Mutational Analysis of a Minibinder Against a Chitiniphilus Thioesterase

The target is a thioesterase from Chitiniphilus, possibly a single domain of it.

Target sequence: MPRIKIEPPAHVEYSVTLQVRASDLNYGGHLANHALLTLLQEARLGWLASHGLSETGADGHPGIILGDLAVCFASEAFLGEQLAIDVGVAEYTRVAVALRYAVREVATARLVATASTSCVFFDYHSRKVVPVPQSLKSTQSSGTSAASR

Starting binder sequence: FPELPPRGLLILIRNGGNVEKLRRYVEKAIEDNFSVIVELIPPPPEHVRLLERHGFRQVSETIYVRERPPR

Here is the predicted structure of the unmutated complex.
């Protein structure tokens, strides 16, 4: 019987570790839902940057428009915990990418959340939806997150 | 912003997303006993009717919540 689930990325293309800070907490002392969304945004921006892209676009590169977002909260996270956020591509269309995320506490590997976002490529100068950059598709199966040099 | 315990699903829909996609998420989440928050920007009438039919309550102009029942 299928259950509601947002699958972790099948192939991790980018990963970043971010610490839960005091400003991220809700009144109950746990990572707030909105703070998690901010951490996912940081990971998404890092993934874009690892491909020479940005959210707003620049220097002949398109930006993105964020579409739908879904997050499944699996467990709580606490002050000072280090969270590894894995990002991978679930699919490309002609104009969009579906990203998957998995958020785990580093010391225990406890799953905190999974998520997906849809990102539509957009040229802010022409104000038109544009195809996924070819450079992004050419690296989809073996991309490296670490910056060279 | 509302907080969810574990086994919670948050769905954000922008720019009049597909109501059938929302229905599938909501129905599966209810079947699996998840608590659900939905934010609609904007809140189209057909999406609102869907959420209200499934027992969501509105907690702000754009945010609807359904907490899973005990057991």
């Amino acid at each position: 019987m299928p259950r509601i689930k947002i699958e972790p990325p099948a192939h991790v293309e980018y990963s970043v570790t971010l610490q839960v800070r005091a400003s991220d907490l809700n009144y109950g002392g746990h990572l707030a839902n909105h703070a998690l969304l901010t951490l996912l945004q940081e990971a998404r921006l890092g993934w874009l940057a690892s491909h020479g892209l940005s959210e707003t676009g620049a220097d002949g590169h398109p930006g993105i428009i964020l579409g739908d977002l879904a997050v499944c909260f699996a467990s709580e996270a606490f002050l000072g915990e280090q969270l590894a956020i894995d990002v991978g591509v679930a699919e490309y269309t002609r104009v969009a990418v579906a990203l998957r995320y998995a958020v785990r506490e580093v010391a225990t590997a406890r799953l905190v959340a999974t998520a997906s976002t849809s990102c539509v490529f957009f040229d802010y100068h022409s104000r038109k939806v544009v195809p996924v950059p070819q450079s992004l598709k050419s690296t989809q199966s073996s991309g490296t997150s670490a910056a060279s040099r | 912003f509302p907080e969810l315990p574990p086994r919670g699903l948050l769905i954000l829909i922008r720019n009049g997303g597909n109501v059938e996609k929302l229905r599938r998420y909501v129905e599966k989440a209810i079947e699996d006993n998840f608590s659900v928050i939905v934010e609609l920007i904007p809140p189209p009438p057909e999406h609102v009717r869907l959420l209200e039919r499934h027992g969501f309550r509105q907690v702000s102009e754009t945010i609807y919540v359904r907490e899973r029942p005990p057991r």

Every structure described here, and every gain, loss or lack of change in binding, is computed rather than measured.

1. With Phe1Met and Gly8Phe, the binder is predicted to bind far more weakly than the starting design, which remains the current lead. Its loop residue Phe1 lies against the target's Asn33 and His34, while Gly8, in its first strand, pairs backbone to backbone with target Phe73. The variant has no reliable pose. A ring in place of glycine may crowd this pairing, although the mutations are not tested separately.

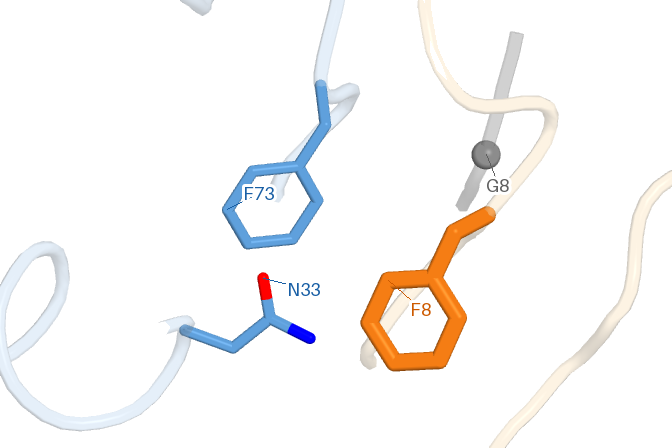
Gly8Phe beside target Asn33 and Phe73, with the old side chain gray, the new one orange and target residues blue, as in all close-ups. Each close-up shows one of several predicted models, with close polar atoms joined by dashes; the text goes by what most predictions agree on, which may be fewer bonds.

2. Ile11Leu and Ile13Leu, both in the first strand, are together expected to help, and become part of the current lead. The isoleucines only graze target Leu69 and Asp68, whereas Leu11 packs against target Ala70 and Leu13 against Asp68. Binder Arg14 gains a backbone hydrogen bond to Asp68, while binder Arg7 loses its pairing with target Phe73. Leucine branches farther from the backbone, which may improve the fit at either position.

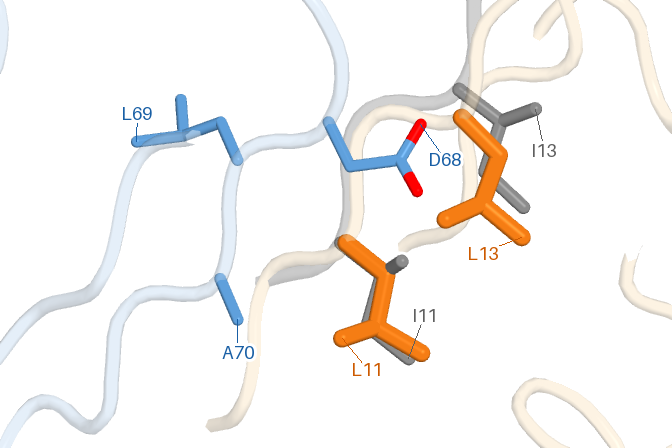
Ile11Leu and Ile13Leu with target Asp68, Leu69 and Ala70.

3. Leu10Tyr with Arg14Leu leaves predicted binding about the same, and neither is kept. Tyr10 preserves the strand pairing with target Val71 and the contact with Leu37, but trades packing on Phe73 for Leu69 and Val71. Position 14 exchanges its backbone hydrogen bond to target Asp68 for one to Gly67 and now touches Leu66. The new contacts may simply compensate for the old.

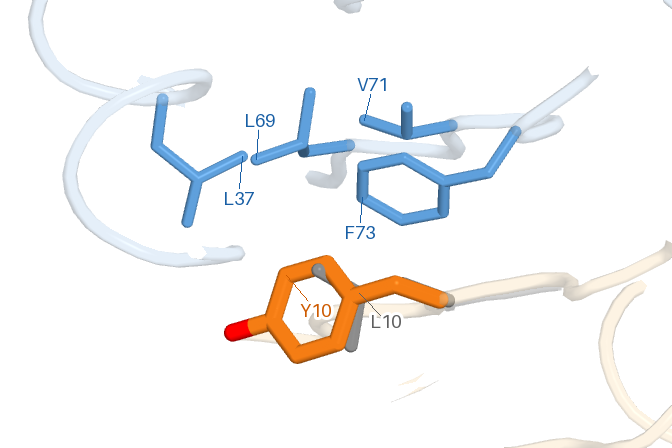
Leu10Tyr with target Leu37, Leu69, Val71 and Phe73.

4. Leu4Asn is expected to hurt severely and is discarded. In the binder's N-terminal loop, Leu4 rests on target Phe73, where asparagine finds no lasting contact. Binder Pro6, Leu10 and Phe34 also lose their packing on target Ala74, Phe73 and Ile4, respectively. The leucine probably anchors the loop on an aromatic surface that offers little to a polar amide.

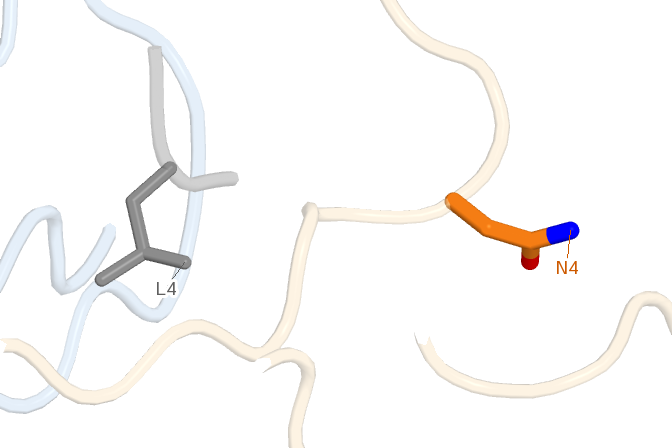
Leu4Asn, with the old binder laid onto the new pose and no target residue near enough to be drawn.

5. The Leu9Glu variant is predicted to bind much worse, so the current lead stands. Leu9 projects from the first strand onto target Ile4, and with glutamate there the complex has no dependable pose. The likely cause is the cost of burying a charge against a hydrocarbon side chain.

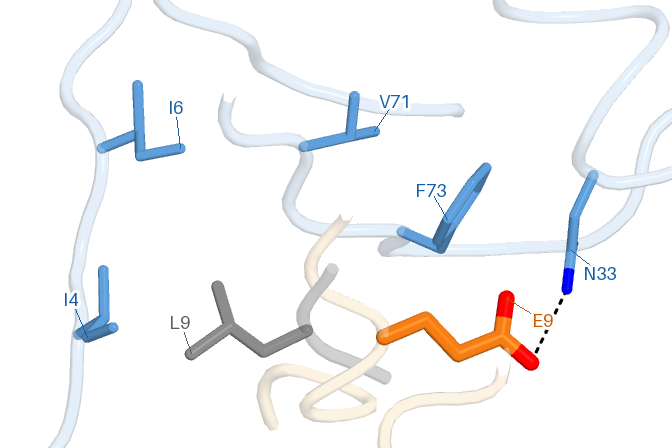
Leu9Glu among target Ile4, Ile6, Asn33, Val71 and Phe73.

6. Glu3Arg and Leu12Phe together are expected to make little difference and are not adopted. The binder's loop residue Glu3 hydrogen-bonds to and packs against target Asn26. Arginine instead forms a hydrogen bond to target His30 and a salt bridge with Glu76, suggesting that a long polar side chain has alternative partners here. In the strand, Phe12 retains the leucine's backbone pairing and packing with target Leu69.

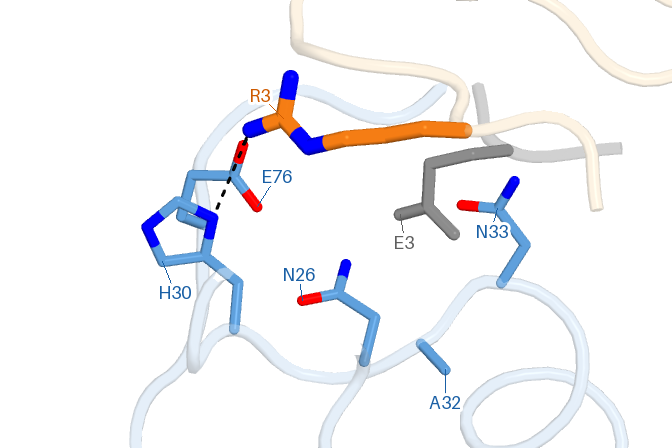
Glu3Arg with target Asn26, His30, Ala32, Asn33 and Glu76.

7. Glu3Asp is expected to give a weaker binder and is dropped. Aspartate keeps the interactions with target Asn26 and adds packing on His30. Binder Arg7 regains its pairing with target Phe73, but binder Pro6 leaves target Glu76. These contacts do not clearly explain the decline; the shorter side chain may have to pull the loop out of position to reach its partner.

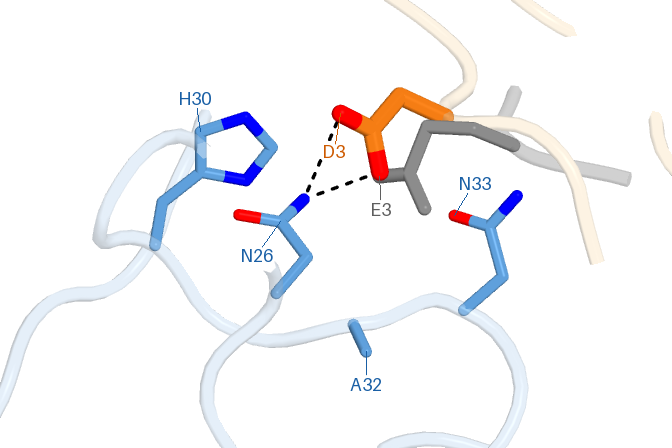
Glu3Asp with target Asn26, His30, Ala32 and Asn33.

8. Combining Phe1Met with Lys28Ala is predicted to give tighter binding, and this variant becomes the current lead. Phe1 by now only brushes target His34, and methionine makes no persistent contact. In the binder's first helix, Ala28 still packs on target Arg3 and Ile4. Nearby, binder Glu31 reaches Arg3, while binder Asp32 gains packing on target Pro2 and a hydrogen bond to the Arg3 backbone. Removing a positive charge beside that arginine may let the helix settle, though neither mutation is isolated. Methionine's acceptability here also points to Gly8Phe as the likelier problem in variant 1.

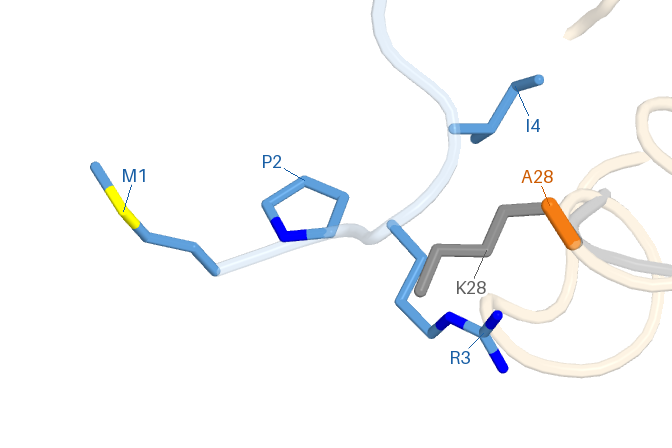
Lys28Ala with target Met1, Pro2, Arg3 and Ile4.

9. Leu4Ser is predicted to bind more weakly and is not retained. Like asparagine, serine gives up the packing on target Phe73. The surrounding loop loosens too: binder Pro2 and Glu3 lose hydrogen bonds to target Asn33 and Asn26, and binder Pro6 leaves target Ser75. Both polar replacements support a hydrophobic anchoring role for Leu4.

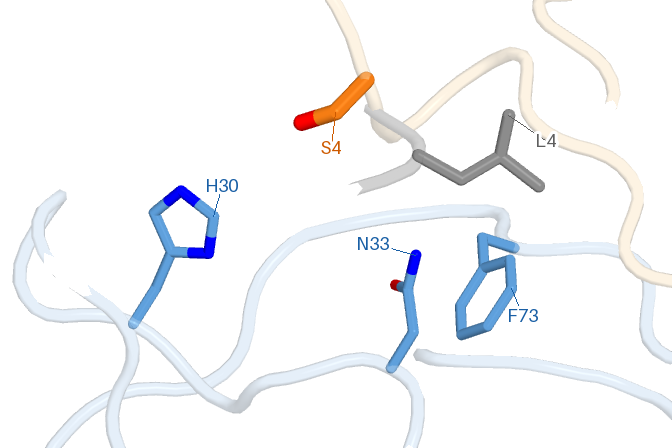
Leu4Ser with target His30, Asn33 and Phe73.

10. A far weaker binder is expected from Leu11Ser, and the leucine stays. It packs on target Ala70, whereas serine only skims Leu69 and Ala70, and binder Pro6 loses its contact with target Ala74. This strand position appears to need nonpolar bulk to cover the target's small alanine.

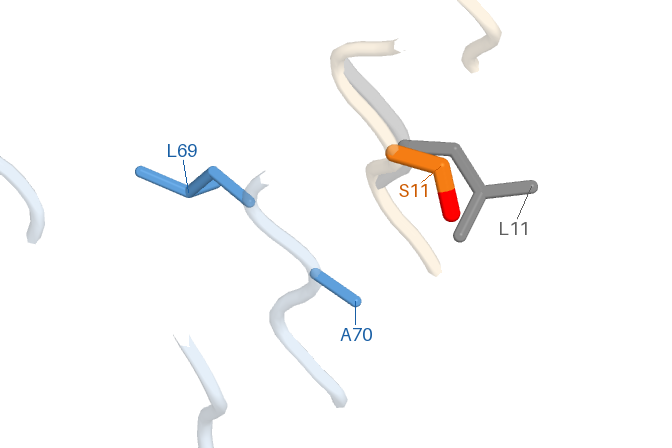
Leu11Ser with target Leu69 and Ala70.

11. Leu9Ser with Asp32Val is expected to hurt greatly, and both are set aside. In the current lead, Leu9 contacts target Ile4, and the helix residue Asp32 lies along target Pro2, Arg3 and Ile4, hydrogen-bonding to the backbone of the latter two. No credible pose emerges for the variant. Serine removes hydrophobic bulk and valine cannot make the side-chain hydrogen bonds, so either could be responsible.

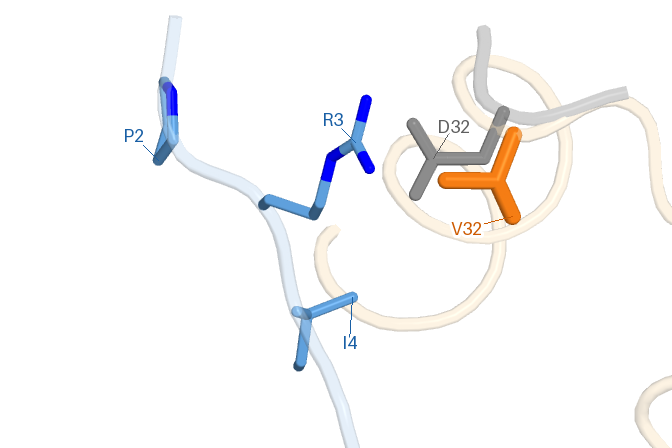
Asp32Val with target Pro2, Arg3 and Ile4.

12. The variant carrying Gly8Ile and Ala29Glu is predicted to bind much more weakly and is rejected. Gly8 pairs with target Phe73, and Ala29, in the first helix, lightly touches target Ile4; after mutation the pose is uncertain. The result echoes variant 1 and suggests little room at position 8, but a new charge near Ile4 could also be to blame.

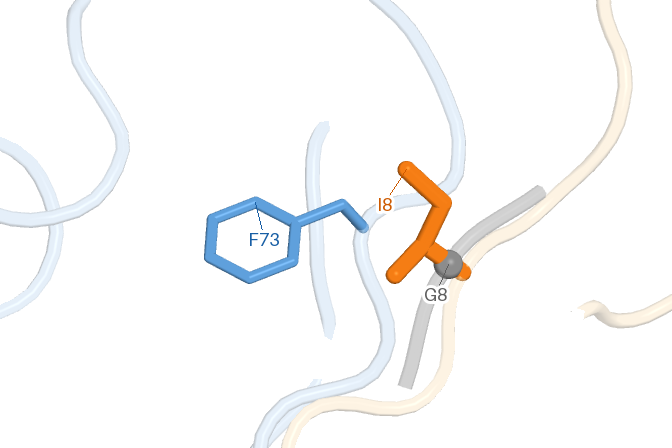
Gly8Ile beside target Phe73.

13. Leu13Trp plus Asp32Gln is predicted to bind worse, leaving the current lead unchanged. Tryptophan packs on target Asp68 as leucine does, while binder Arg14 moves its backbone bond from Asp68 to Gly67. Gln32 retains only packing on target Ile4, without the hydrogen bonds of aspartate, and binder Ala28 loses target Arg3. A looser hold on the target's N-terminus is a plausible cause, though the tryptophan may contribute.

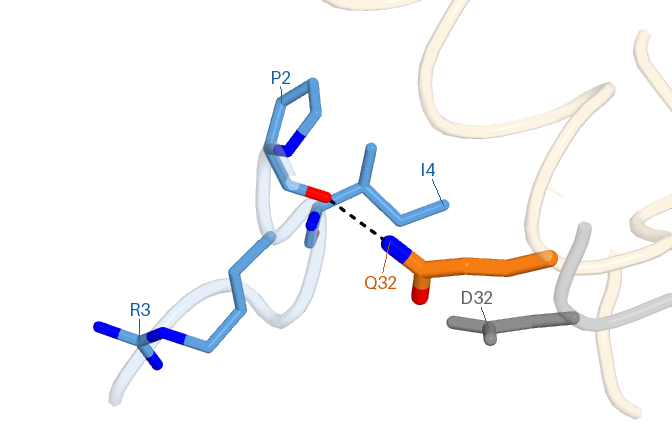
Asp32Gln with target Pro2, Arg3 and Ile4.

14. Glu3Leu and Ala29Val are jointly expected to hurt and are not carried forward. Leu3 still touches target Asn26 but cannot hydrogen-bond to it, and Val29 packs more fully on target Ile4 than alanine does. Binder Pro6 loses target Ala74 and Ser75, and binder Leu10 loses Phe73. Position 3 may need polarity as well as length, or the larger valine may displace the binder.

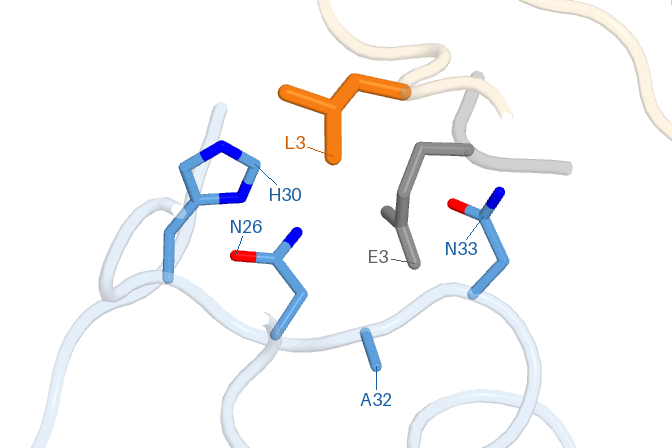
Glu3Leu with target Asn26, His30, Ala32 and Asn33.

15. Arg14Val is expected to yield a stronger binder and becomes the current lead. Arg14, in the first strand, hydrogen-bonds with target Leu66 and Asp68 and packs on Gly67, yet valine scarcely reaches Asp68. The pose shifts, and the strand pairing slips by a residue: binder Leu9 now pairs with target Phe73, and Leu13 with target Leu69. Binder Pro6 takes over from Leu4 on Phe73, and Leu4 replaces Pro2 in hydrogen-bonding through its backbone to target Asn33. The gain probably comes from this rearrangement, perhaps helped by valine's preference for strands.

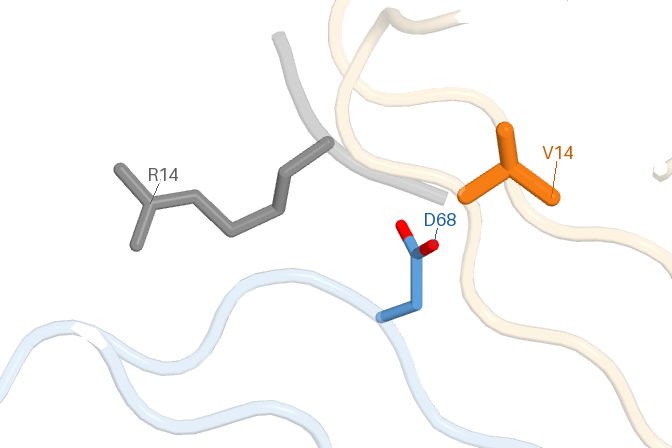
Arg14Val near target Asp68, with the old binder laid onto the new pose.

16. With Pro2Tyr and Leu9Val, the binder is predicted to bind far worse, so neither is kept. Proline and tyrosine alike make only glancing contact near target Asn33, and Val9 preserves both pairing and packing with target Phe73. Elsewhere, binder Glu3 loses its hydrogen bond to target Asn26, and binder Ala28 and Glu31 leave target Arg3. Contacts at the mutated positions do not account for so large a decline.

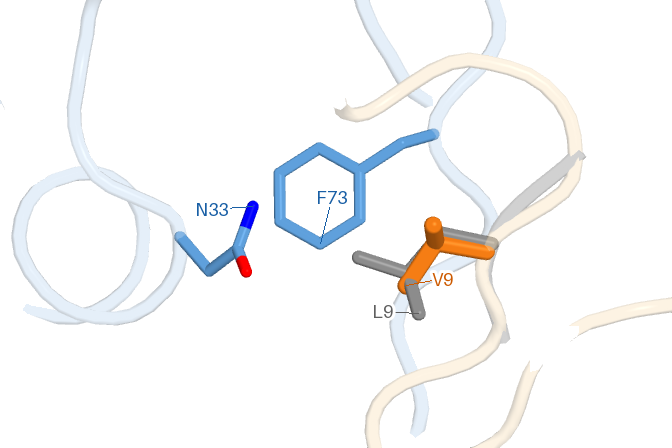
Leu9Val with target Asn33 and Phe73.

17. Arg7Asp with Ile37Tyr is expected to be a much weaker binder, and the current lead is retained. The loop residue Arg7 packs on target Ser75, whereas Asp7 pairs with the backbone of target Phe73. In the binder's second strand, Tyr37 loses the isoleucine's faint contact with target Asn33. Binder Gly8 replaces Leu9 in pairing with Phe73, and Leu4 replaces Pro6 on its ring. This return toward the earlier alignment may contribute, but cannot be assigned to either mutation.

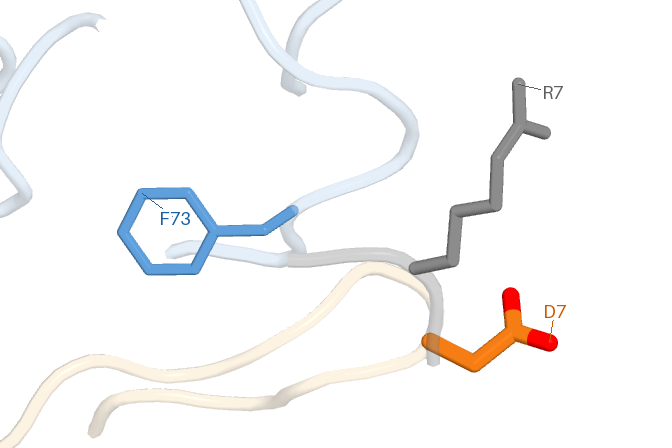
Arg7Asp near target Phe73, with the old binder laid onto the new pose.

18. Leu13Ile together with Ala28Met is predicted to bind better, making this the current lead. Ile13 restores the starting residue and keeps the leucine's pairing and packing with target Leu69. Met28 packs on target Ile4, although both it and binder Glu31 are now clear of target Arg3. Binder Gly17 gains a backbone hydrogen bond to target Asp68. Isoleucine may suit the shifted strand, and methionine may cover Ile4 better without restoring a charge; their contributions are unresolved.

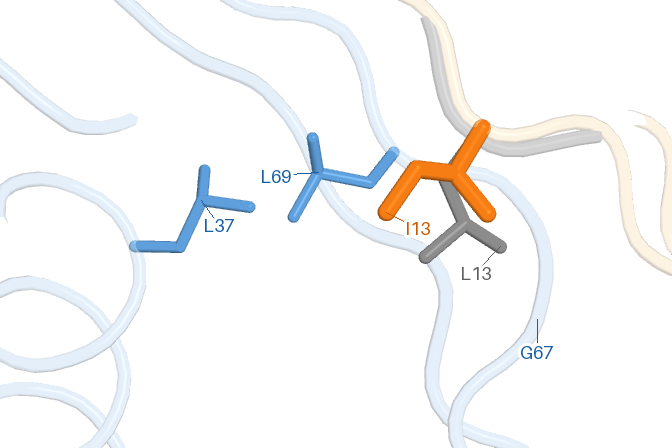
Leu13Ile with target Leu37, Gly67 and Leu69.

19. Leu9Asp and Leu12Asn are expected to hurt badly and are discarded. The leucines pack on target Phe73 and Ala70, respectively, and without them no convincing pose is found. Polar side chains probably suit neither nonpolar site, and both aspartate and asparagine tend to be unfavorable in strands.

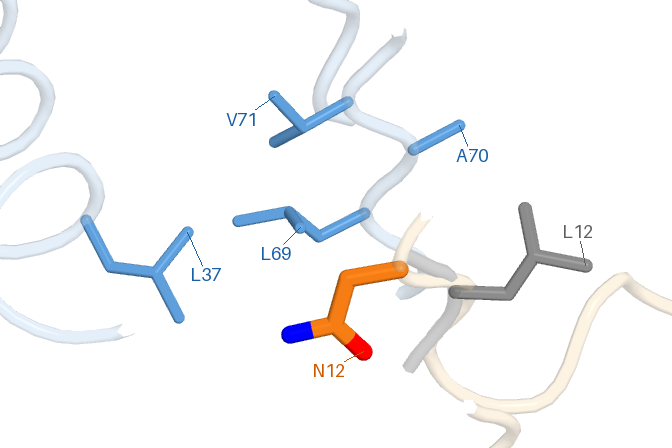
Leu12Asn with target Leu37, Leu69, Ala70 and Val71, with the variant laid onto the earlier design's pose.

The best design overall is variant 18, which differs from the start by Phe1Met, Ile11Leu, Arg14Val and Lys28Met. It is predicted to bind far more tightly than the starting design, with a confidently modelled interface.

Final binder sequence: MPELPPRGLLLLIVNGGNVEKLRRYVEMAIEDNFSVIVELIPPPPEHVRLLERHGFRQVSETIYVRERPPR

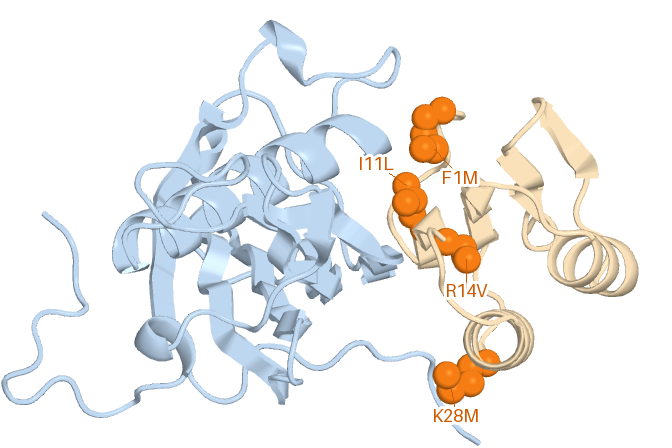
The final complex, with the target pale blue, the binder pale orange and side chains that differ from the start as orange spheres.

For this target, the predictions favor a hydrophobic binder strand that pairs with the target's exposed strand. Binder Leu9, Leu11 and Ile13 bond to the backbones of target Phe73, Val71 and Leu69, while their side chains cover Phe73 and Leu69. The intervening Leu10 and Leu12 cover target Ile4 and Ala70. Valine at binder position 14 is favored over arginine, and binder Asn15 and Gly17 extend the hydrogen bonding to target Leu66 and Asp68.

On one flank, the predictions favor uncharged packing around target Ile4 from binder Tyr25, Met28 and Phe34, with Asp32 bonding to the adjacent target backbone. On the other, they favor a long polar residue at binder position 3, near target Asn26 and Asn33, and Pro6 against target Phe73. Leucine is preferred at binder position 4, although it was tested only before the pose shifted.

The clearest things to avoid are polar side chains at binder positions 4 and 11, a negative charge at 9 and a shortened acid at 3. Bulk at position 8 and replacement of Asp32 also accompany weaker predicted binding, but only in combination with other mutations.